# Designing a minibinder against an Lsr2 family protein

A helix-borne tyrosine marks this site on the Lsr2 family protein of Corynebacterium pseudotuberculosis, beside a cluster of phenylalanines and several acidic residues. The binder is a 63-residue miniprotein with two helices.

Target: MARREITQFFDDIDNTPLDESEVRVISFSFDGEDFTIDLSEENAEKFREAIRPYTEKASRTMSQRTPVGHDPKDVRQWAKSKKIDIAARGKIPQEVIDAYVQAHKR

Starting binder: MRKLSLEDLIRILKRMVRSIREEGDDEEARKPIRSIEGYIRELEETLRRRRAAEAAALKAHHQ

Modelled complex:
Amino acid sequence: MARREITQFFDDIDNTPLDESEVRVISFSFDGEDFTIDLSEENAEKFREAIRPYTEKASRTMSQRTPVGHDPKDVRQWAKSKKIDIAARGKIPQEVIDAYVQAHKR
Amino acid sequence: MRKLSLEDLIRILKRMVRSIREEGDDEEARKPIRSIEGYIRELEETLRRRRAAEAAALKAHHQ
Repeated sequence: MARREITQFFDDIDNTPLDESEVRVISFSFDGEDFTIDLSEENAEKFREAIRPYTEKASRTMSQRTPVGHDPKDVRQWAKSKKIDIAARGKIPQEVIDAYVQAHKR
Repeated sequence: MRKLSLEDLIRILKRMVRSIREEGDDEEARKPIRSIEGYIRELEETLRRRRAAEAAALKAHHQ
């Protein structure tokens, strides 16, 4: 008699058994670590909806970062004259860029 | 690659909330925090129900 092994999937949230066609394996990365979780289609949708505002915000950061083309050297020099403490290297905080633009209205 | 238990998922979601709060306390950060925290509460209720059911099953199955 032949012996067969059958893989049984379970929803990792509620521990219900799942058919192979129903299971959704969700993979994601956070803080440089990769994770997987097996969910029913219903629970996978709930997970995606719960984090959607976070992932939607991340998509919006793909828009233009410097739409007006200001020279970073000018922004840093202005910030220094206003005694705004920013790093000499790295990215200028958006708050500082916004203040620079406001102060230099056309 | 790491497979998550329900407890691990809750822990990671809480880390995600903390990470969002550390980036700033503006209105755009608060929306994802509320969404994720609501989901965490649902998961914690599910975890409590699972632990209660598991404890009851172990008691009934004790030999």

All structures here are predictions, and every verdict on binding is computed from their interfaces, not measured. Each trial changes the incumbent, the best design so far.

## Trial 1: L6Y and I12M

Binder Leu6 rests against target Ile13, and binder Ile12 against target Phe30 and Phe35. Predicted gain, loss or no change from L6Y with I12M?

Result: A predicted loss. Tyr6 still meets Ile13, while Met12 trades Phe35 for target Phe28. The bulkier ring or the more flexible methionine may fit less snugly. The starting design remains the incumbent.

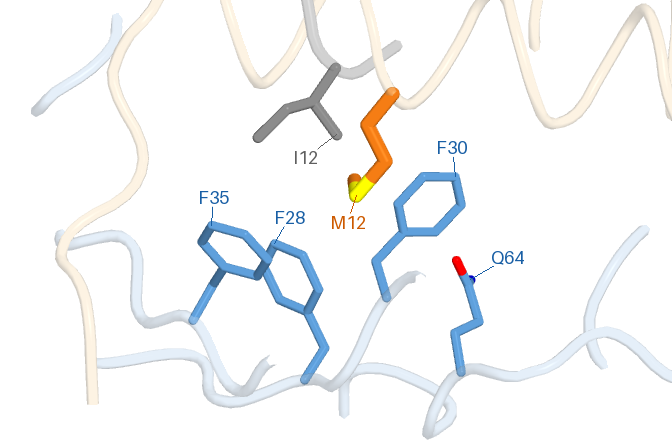
I12M near target Phe28, Phe30 and Phe35, with the old side chain gray, the new one orange and target residues blue. Only one of the repeated predictions is pictured each time, with dashes for its possible hydrogen bonds; the description keeps to bonds found in a majority of the models.

## Trial 2: K3R and E28D

Binder Lys3 forms a salt bridge with target Asp38, and binder Glu28 grazes target Lys57 and Arg60. Should we expect K3R with E28D to boost binding?

Result: No, expect about the same. Arg3 adds a bridge to target Asp12 but approaches target Lys91, so attraction and repulsion may cancel. Asp28 only brushes Lys57. Neither change is kept.

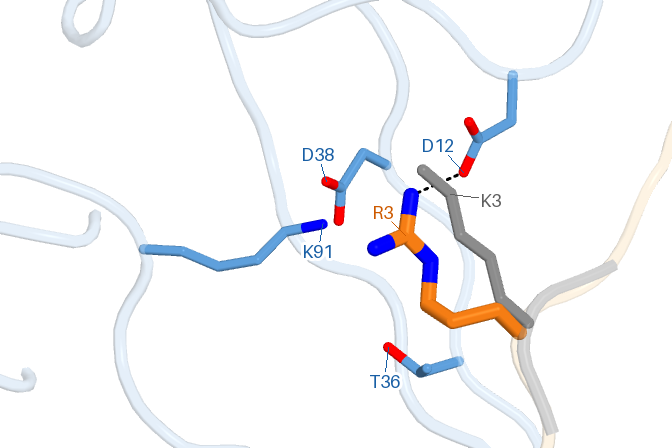
K3R near target Asp12, Asp38 and Lys91, with the old binder laid onto the new pose.

## Trial 3: P32A and L43W

In the second helix, binder Pro32 lies against target Pro53 and Tyr54, and binder Leu43 against target Ile13. Do P32A and L43W sacrifice predicted binding strength?

Result: No, predicted strength improves, and this becomes the incumbent. Trp43 reaches target Lys46 and Ala50 as well as Ile13, while Ala32 only skims Pro53. The larger ring may help, or removing proline may ease the helix.

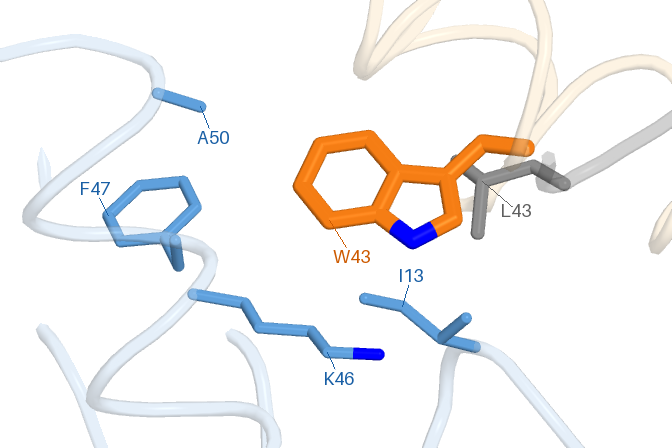
L43W beside target Ile13, Lys46, Phe47 and Ala50.

## Trial 4: M16R and E28Y

Binder Met16 nestles among target Phe28, Phe30, Ile51 and Tyr54, and binder Glu28 now pairs with target Arg60. Gain, loss or no change in modelled binding from M16R with E28Y?

Result: A modelled loss, so both are dropped. Arg16 retains only Tyr54, and Tyr28 gives up the salt bridge. A charged side chain probably suits this oily pocket poorly.

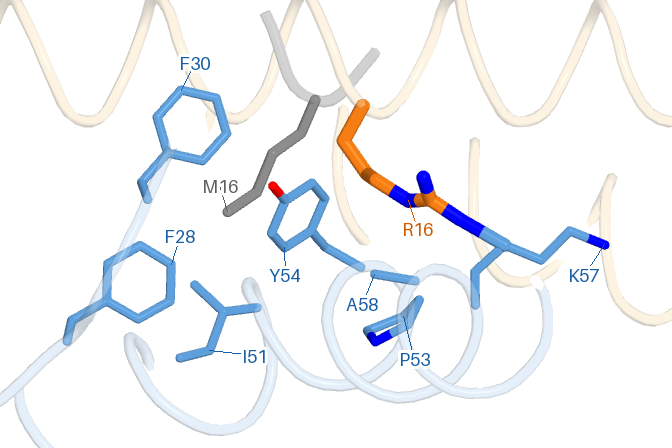
M16R among target Phe28, Phe30, Ile51 and Tyr54.

## Trial 5: E27P, E28D and A56L

Binder Glu27 and Ala56 have no lasting hold on the target, while Glu28 bridges to target Arg60. Should we expect E27P, E28D and A56L to boost binding?

Result: No, expect essentially no change. None of the new residues engages the target steadily, suggesting that the Arg60 bridge is dispensable. The incumbent stays.

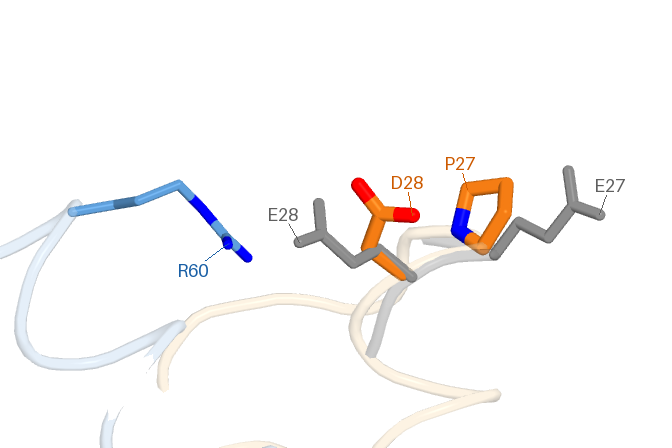
E28D and E27P, shown with target Arg60.

## Trial 6: S5N, D8E and W43L

Binder Ser5 and Asp8 make no regular target contact, while Trp43 covers target Ile13, Lys46 and Ala50. Do S5N, D8E and W43L sacrifice computed binding strength?

Result: No, computed strength improves, and all three carry forward. Leu43 touches only Ile13, Asn5 grazes target Asp12, and Glu8 stays clear. Elsewhere, binder Arg15 gains a bridge to target Glu33. No single change can take the credit, but tryptophan appears unnecessary at position 43.

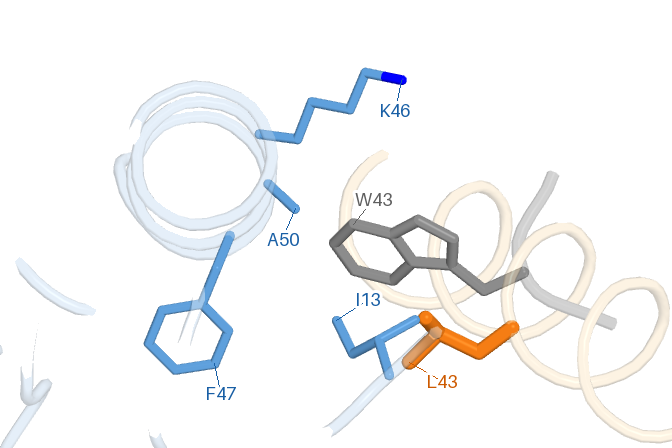
W43L beside target Ile13, Lys46, Phe47 and Ala50.

## Trial 7: R2W, D26N and Y39F

Binder Arg2 makes backbone hydrogen bonds with target Asp34 and Thr36. Binder Asp26 brushes target Lys57, and binder Tyr39 lies over target Lys46, Phe47 and Ala50. Predicted gain, loss or no change from these substitutions?

Result: A predicted loss, and none is kept. The contacts persist, and Trp2 even adds target Phe35, so they leave the decline unexplained.

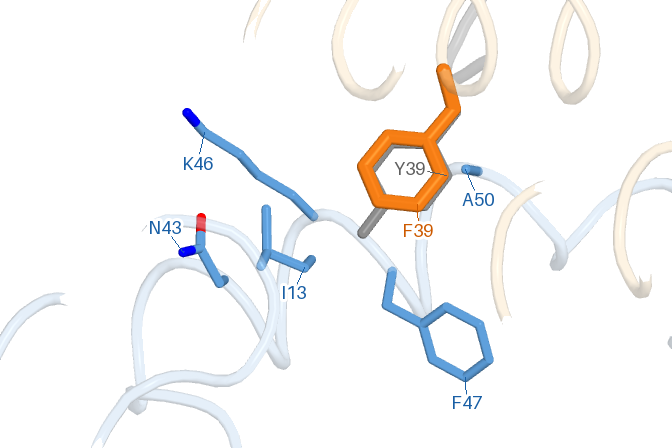
Y39F near target Lys46, Phe47 and Ala50.

## Trial 8: M16F, I36M and R50Y

Binder Met16 touches target Phe28, Phe30 and Tyr54, and binder Ile36 touches target Ile51 and Tyr54. Binder Arg50 hydrogen-bonds to the backbone of target Ile13 and leans on Asp14. Should we expect this trio to boost binding?

Result: No, expect a steep decline. Phe16 keeps the same partners, but Met36 loses Ile51 and Tyr50 lets go of the target. Both losses plausibly contribute. The incumbent stands.

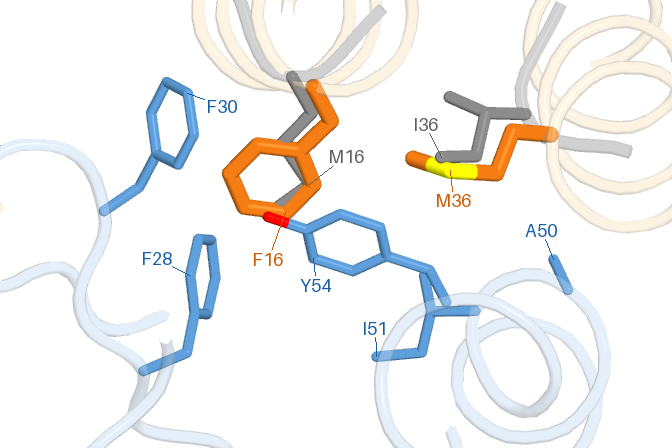
M16F and I36M near target Phe28, Phe30, Ile51 and Tyr54.

## Trial 9: L9A and I36L

Binder Leu9 sits against target Ile13 and Ile37, and binder Ile36 against target Ile51 and Tyr54. Do L9A and I36L sacrifice predicted binding strength?

Result: Yes, predicted strength drops, and the pair is discarded. Ala9 scarcely reaches Ile37, and Leu36 keeps only Ile51. Shortening one side chain and moving the other's branch point probably loosens the hydrophobic packing.

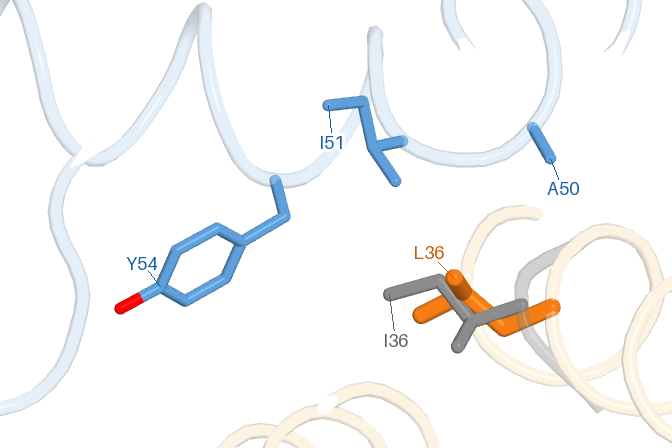
I36L beside target Ala50, Ile51 and Tyr54.

## Trial 10: L4H, S19W and R50W

Binder Leu4 lies on target Phe28 and Phe35 and bonds backbone to backbone with Thr36. Binder Ser19 touches target Phe30, and binder Arg50 holds the target's Ile13 backbone. Gain, loss or no change in modelled binding?

Result: A large modelled loss, with a shifted pose. Trp19 adds target Tyr54, but His4 disengages and Trp50 swaps the hydrogen bond for contact with target Asn15. Binder Met1 also leaves the target's strand. Losing anchors at both ends likely outweighs the added packing. Nothing is kept.

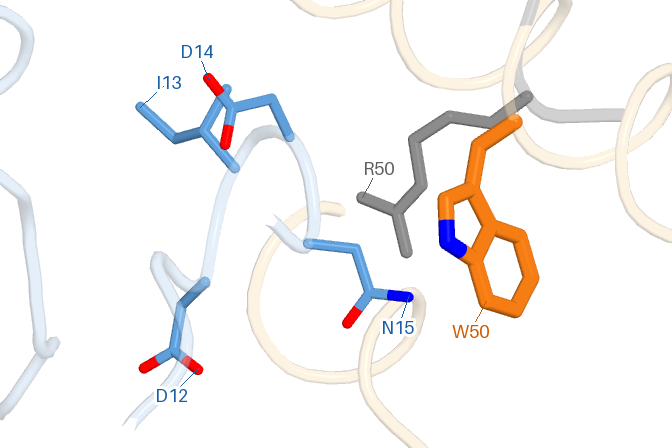
R50W beside target Asp12, Ile13, Asp14 and Asn15.

## Trial 11: R15E and I36A

Binder Arg15 lies across target Phe30 and bridges to Asp31 and Glu33, while binder Ile36 meets target Ile51 and Tyr54. Should we expect R15E with I36A to boost binding?

Result: No, expect a sharp decline. Glu15 keeps Phe30 but puts a negative charge near Asp31, and Ala36 merely grazes target Ala50. Repulsion and lost packing may both matter. The incumbent holds.

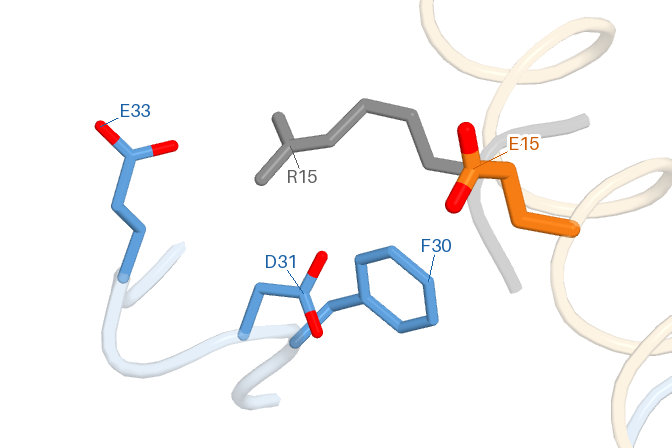
R15E near target Phe30, Asp31 and Glu33.

## Trial 12: L6V and I20L

In the first helix, binder Leu6 touches target Ile13, and binder Ile20 touches target Tyr54. Do L6V and I20L sacrifice computed binding strength?

Result: Yes, computed strength falls, so neither is adopted. Both contacts survive, and Leu20 adds target Lys57. The contacts offer no explanation, though valine and isoleucine's branching near the backbone gives each a different shape from leucine.

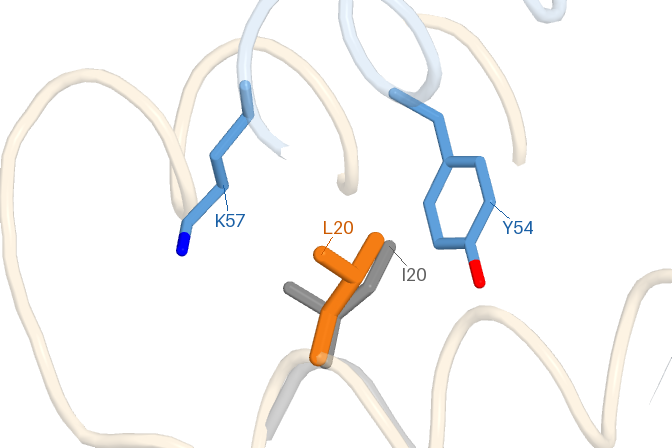
I20L beside target Tyr54 and Lys57.

## Trial 13: E27P and E28D

Binder Glu27 has no settled partner on the target, and Glu28 pairs with target Arg60. Predicted gain, loss or no change from E27P with E28D?

Result: No real change is predicted, and the incumbent stays. Pro27 remains unengaged, while Asp28 leaves Arg60 and rests against target Lys57. As in trial 5, the bridge seems to contribute little, perhaps because water competes for it.

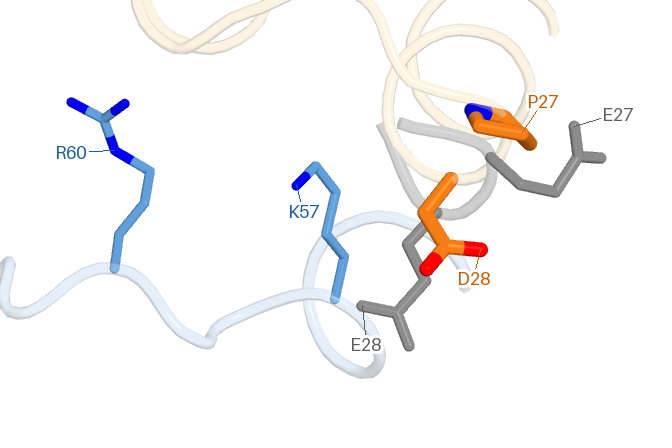
E28D and E27P, shown with target Lys57 and Arg60.

## Trial 14: R15K and L43I

Binder Arg15 spans target Phe30, Asp31 and Glu33, and binder Leu43 meets target Ile13. Should we expect R15K with L43I to boost binding?

Result: No, expect a large decline, so both are dropped. Lys15 keeps Phe30 and Asp31 but loses Glu33, while Ile43 still touches Ile13. Arginine's broad guanidinium group may span the acids better than lysine's amine, although isoleucine's shape could share the blame.

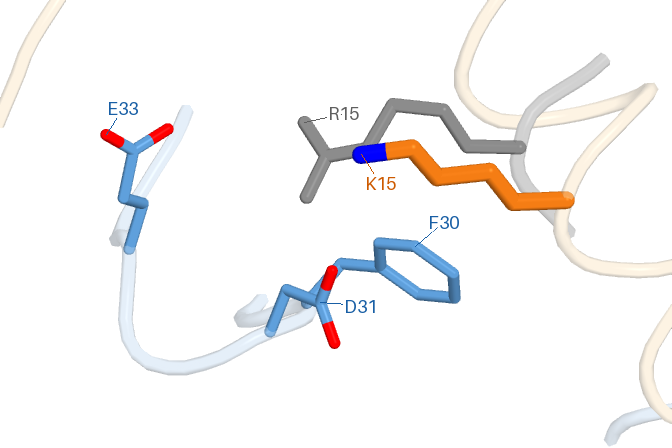
R15K near target Phe30, Asp31 and Glu33.

## Trial 15: K3M and L9R

Binder Lys3 bridges to target Asp12 and Asp38, and binder Leu9 sits against target Ile13 and Ile37. Do K3M and L9R sacrifice predicted binding strength?

Result: Yes, predicted strength falls heavily, and the incumbent remains. The variant cannot be placed reliably on the target, so its contacts are unknown. Removing a charge from beside the aspartates and adding one between the isoleucines could each be harmful.

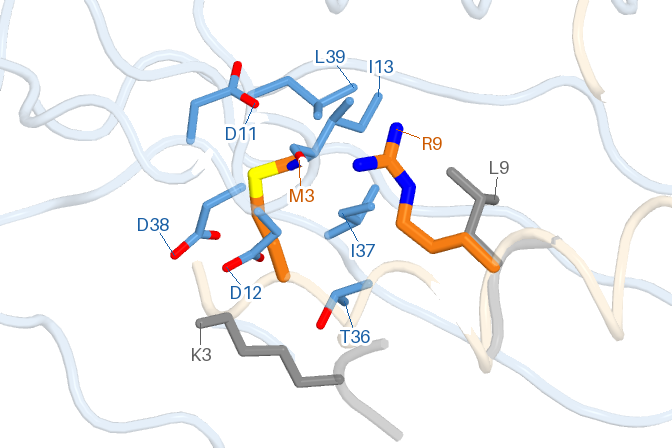
L9R and K3M near target Asp12, Ile13, Ile37 and Asp38, with the variant laid onto the earlier design's pose.

## Trial 16: L9Y, A32E and T46K

Binder Leu9 contacts target Ile13 and Ile37, binder Ala32 now contacts target Pro53 and Tyr54, and binder Thr46 contacts target Ile13. Gain, loss or no change in modelled binding?

Result: A large modelled loss, again without a trustworthy pose, and nothing carries forward. Tyrosine may crowd position 9, and the new charges may sit badly against nonpolar surfaces.

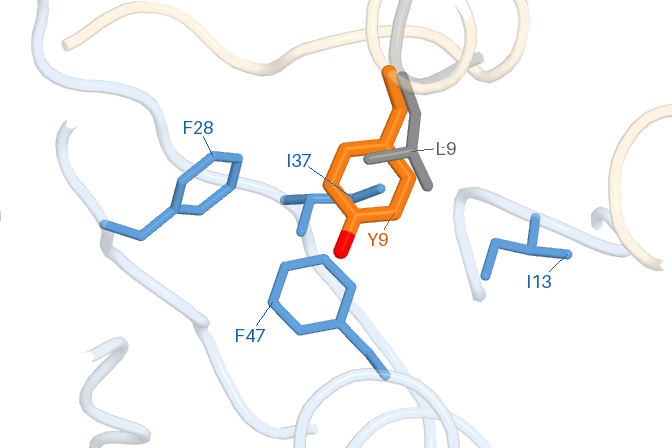
L9Y near target Ile13, Phe28, Ile37 and Phe47, with the variant laid onto the earlier design's pose.

## The best design

The best design comes from trial 6 and differs from the start by S5N, D8E and P32A. It is predicted to bind far better than the start, with a confidently modelled interface.

Final binder: MRKLNLEELIRILKRMVRSIREEGDDEEARKAIRSIEGYIRELEETLRRRRAAEAAALKAHHQ

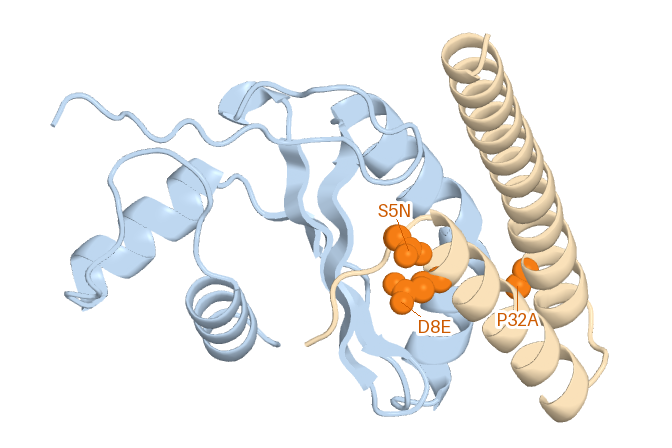
The final complex, with the target pale blue, the binder pale orange and side chains that differ from the start as orange spheres.

## What this target wants

Since every trial combines changes, preferences at single positions are inferences. The predictions favor a hydrophobic core of binder Leu4, Ile12 and Met16 against the target's phenylalanines, Ile20 and Ile36 by target Tyr54, and Leu6, Leu9 and Leu43 around target Ile13. Small, helix-friendly alanine suits binder position 32, and Tyr39 covers target Phe47 and Ala50.

Around this core, they favor backbone pairing of binder residues 2 and 4 with the target's strand, a positive residue at position 3, Arg15 facing target Asp31 and Glu33, and Arg50 bonded to the target's Ile13 backbone. Binder positions 27 and 28 look tolerant.

The predictions argue against charges in the core, a much smaller or larger residue at position 9, aromatic rings at position 50, and replacing Arg15 or Ile36, even with a close relative.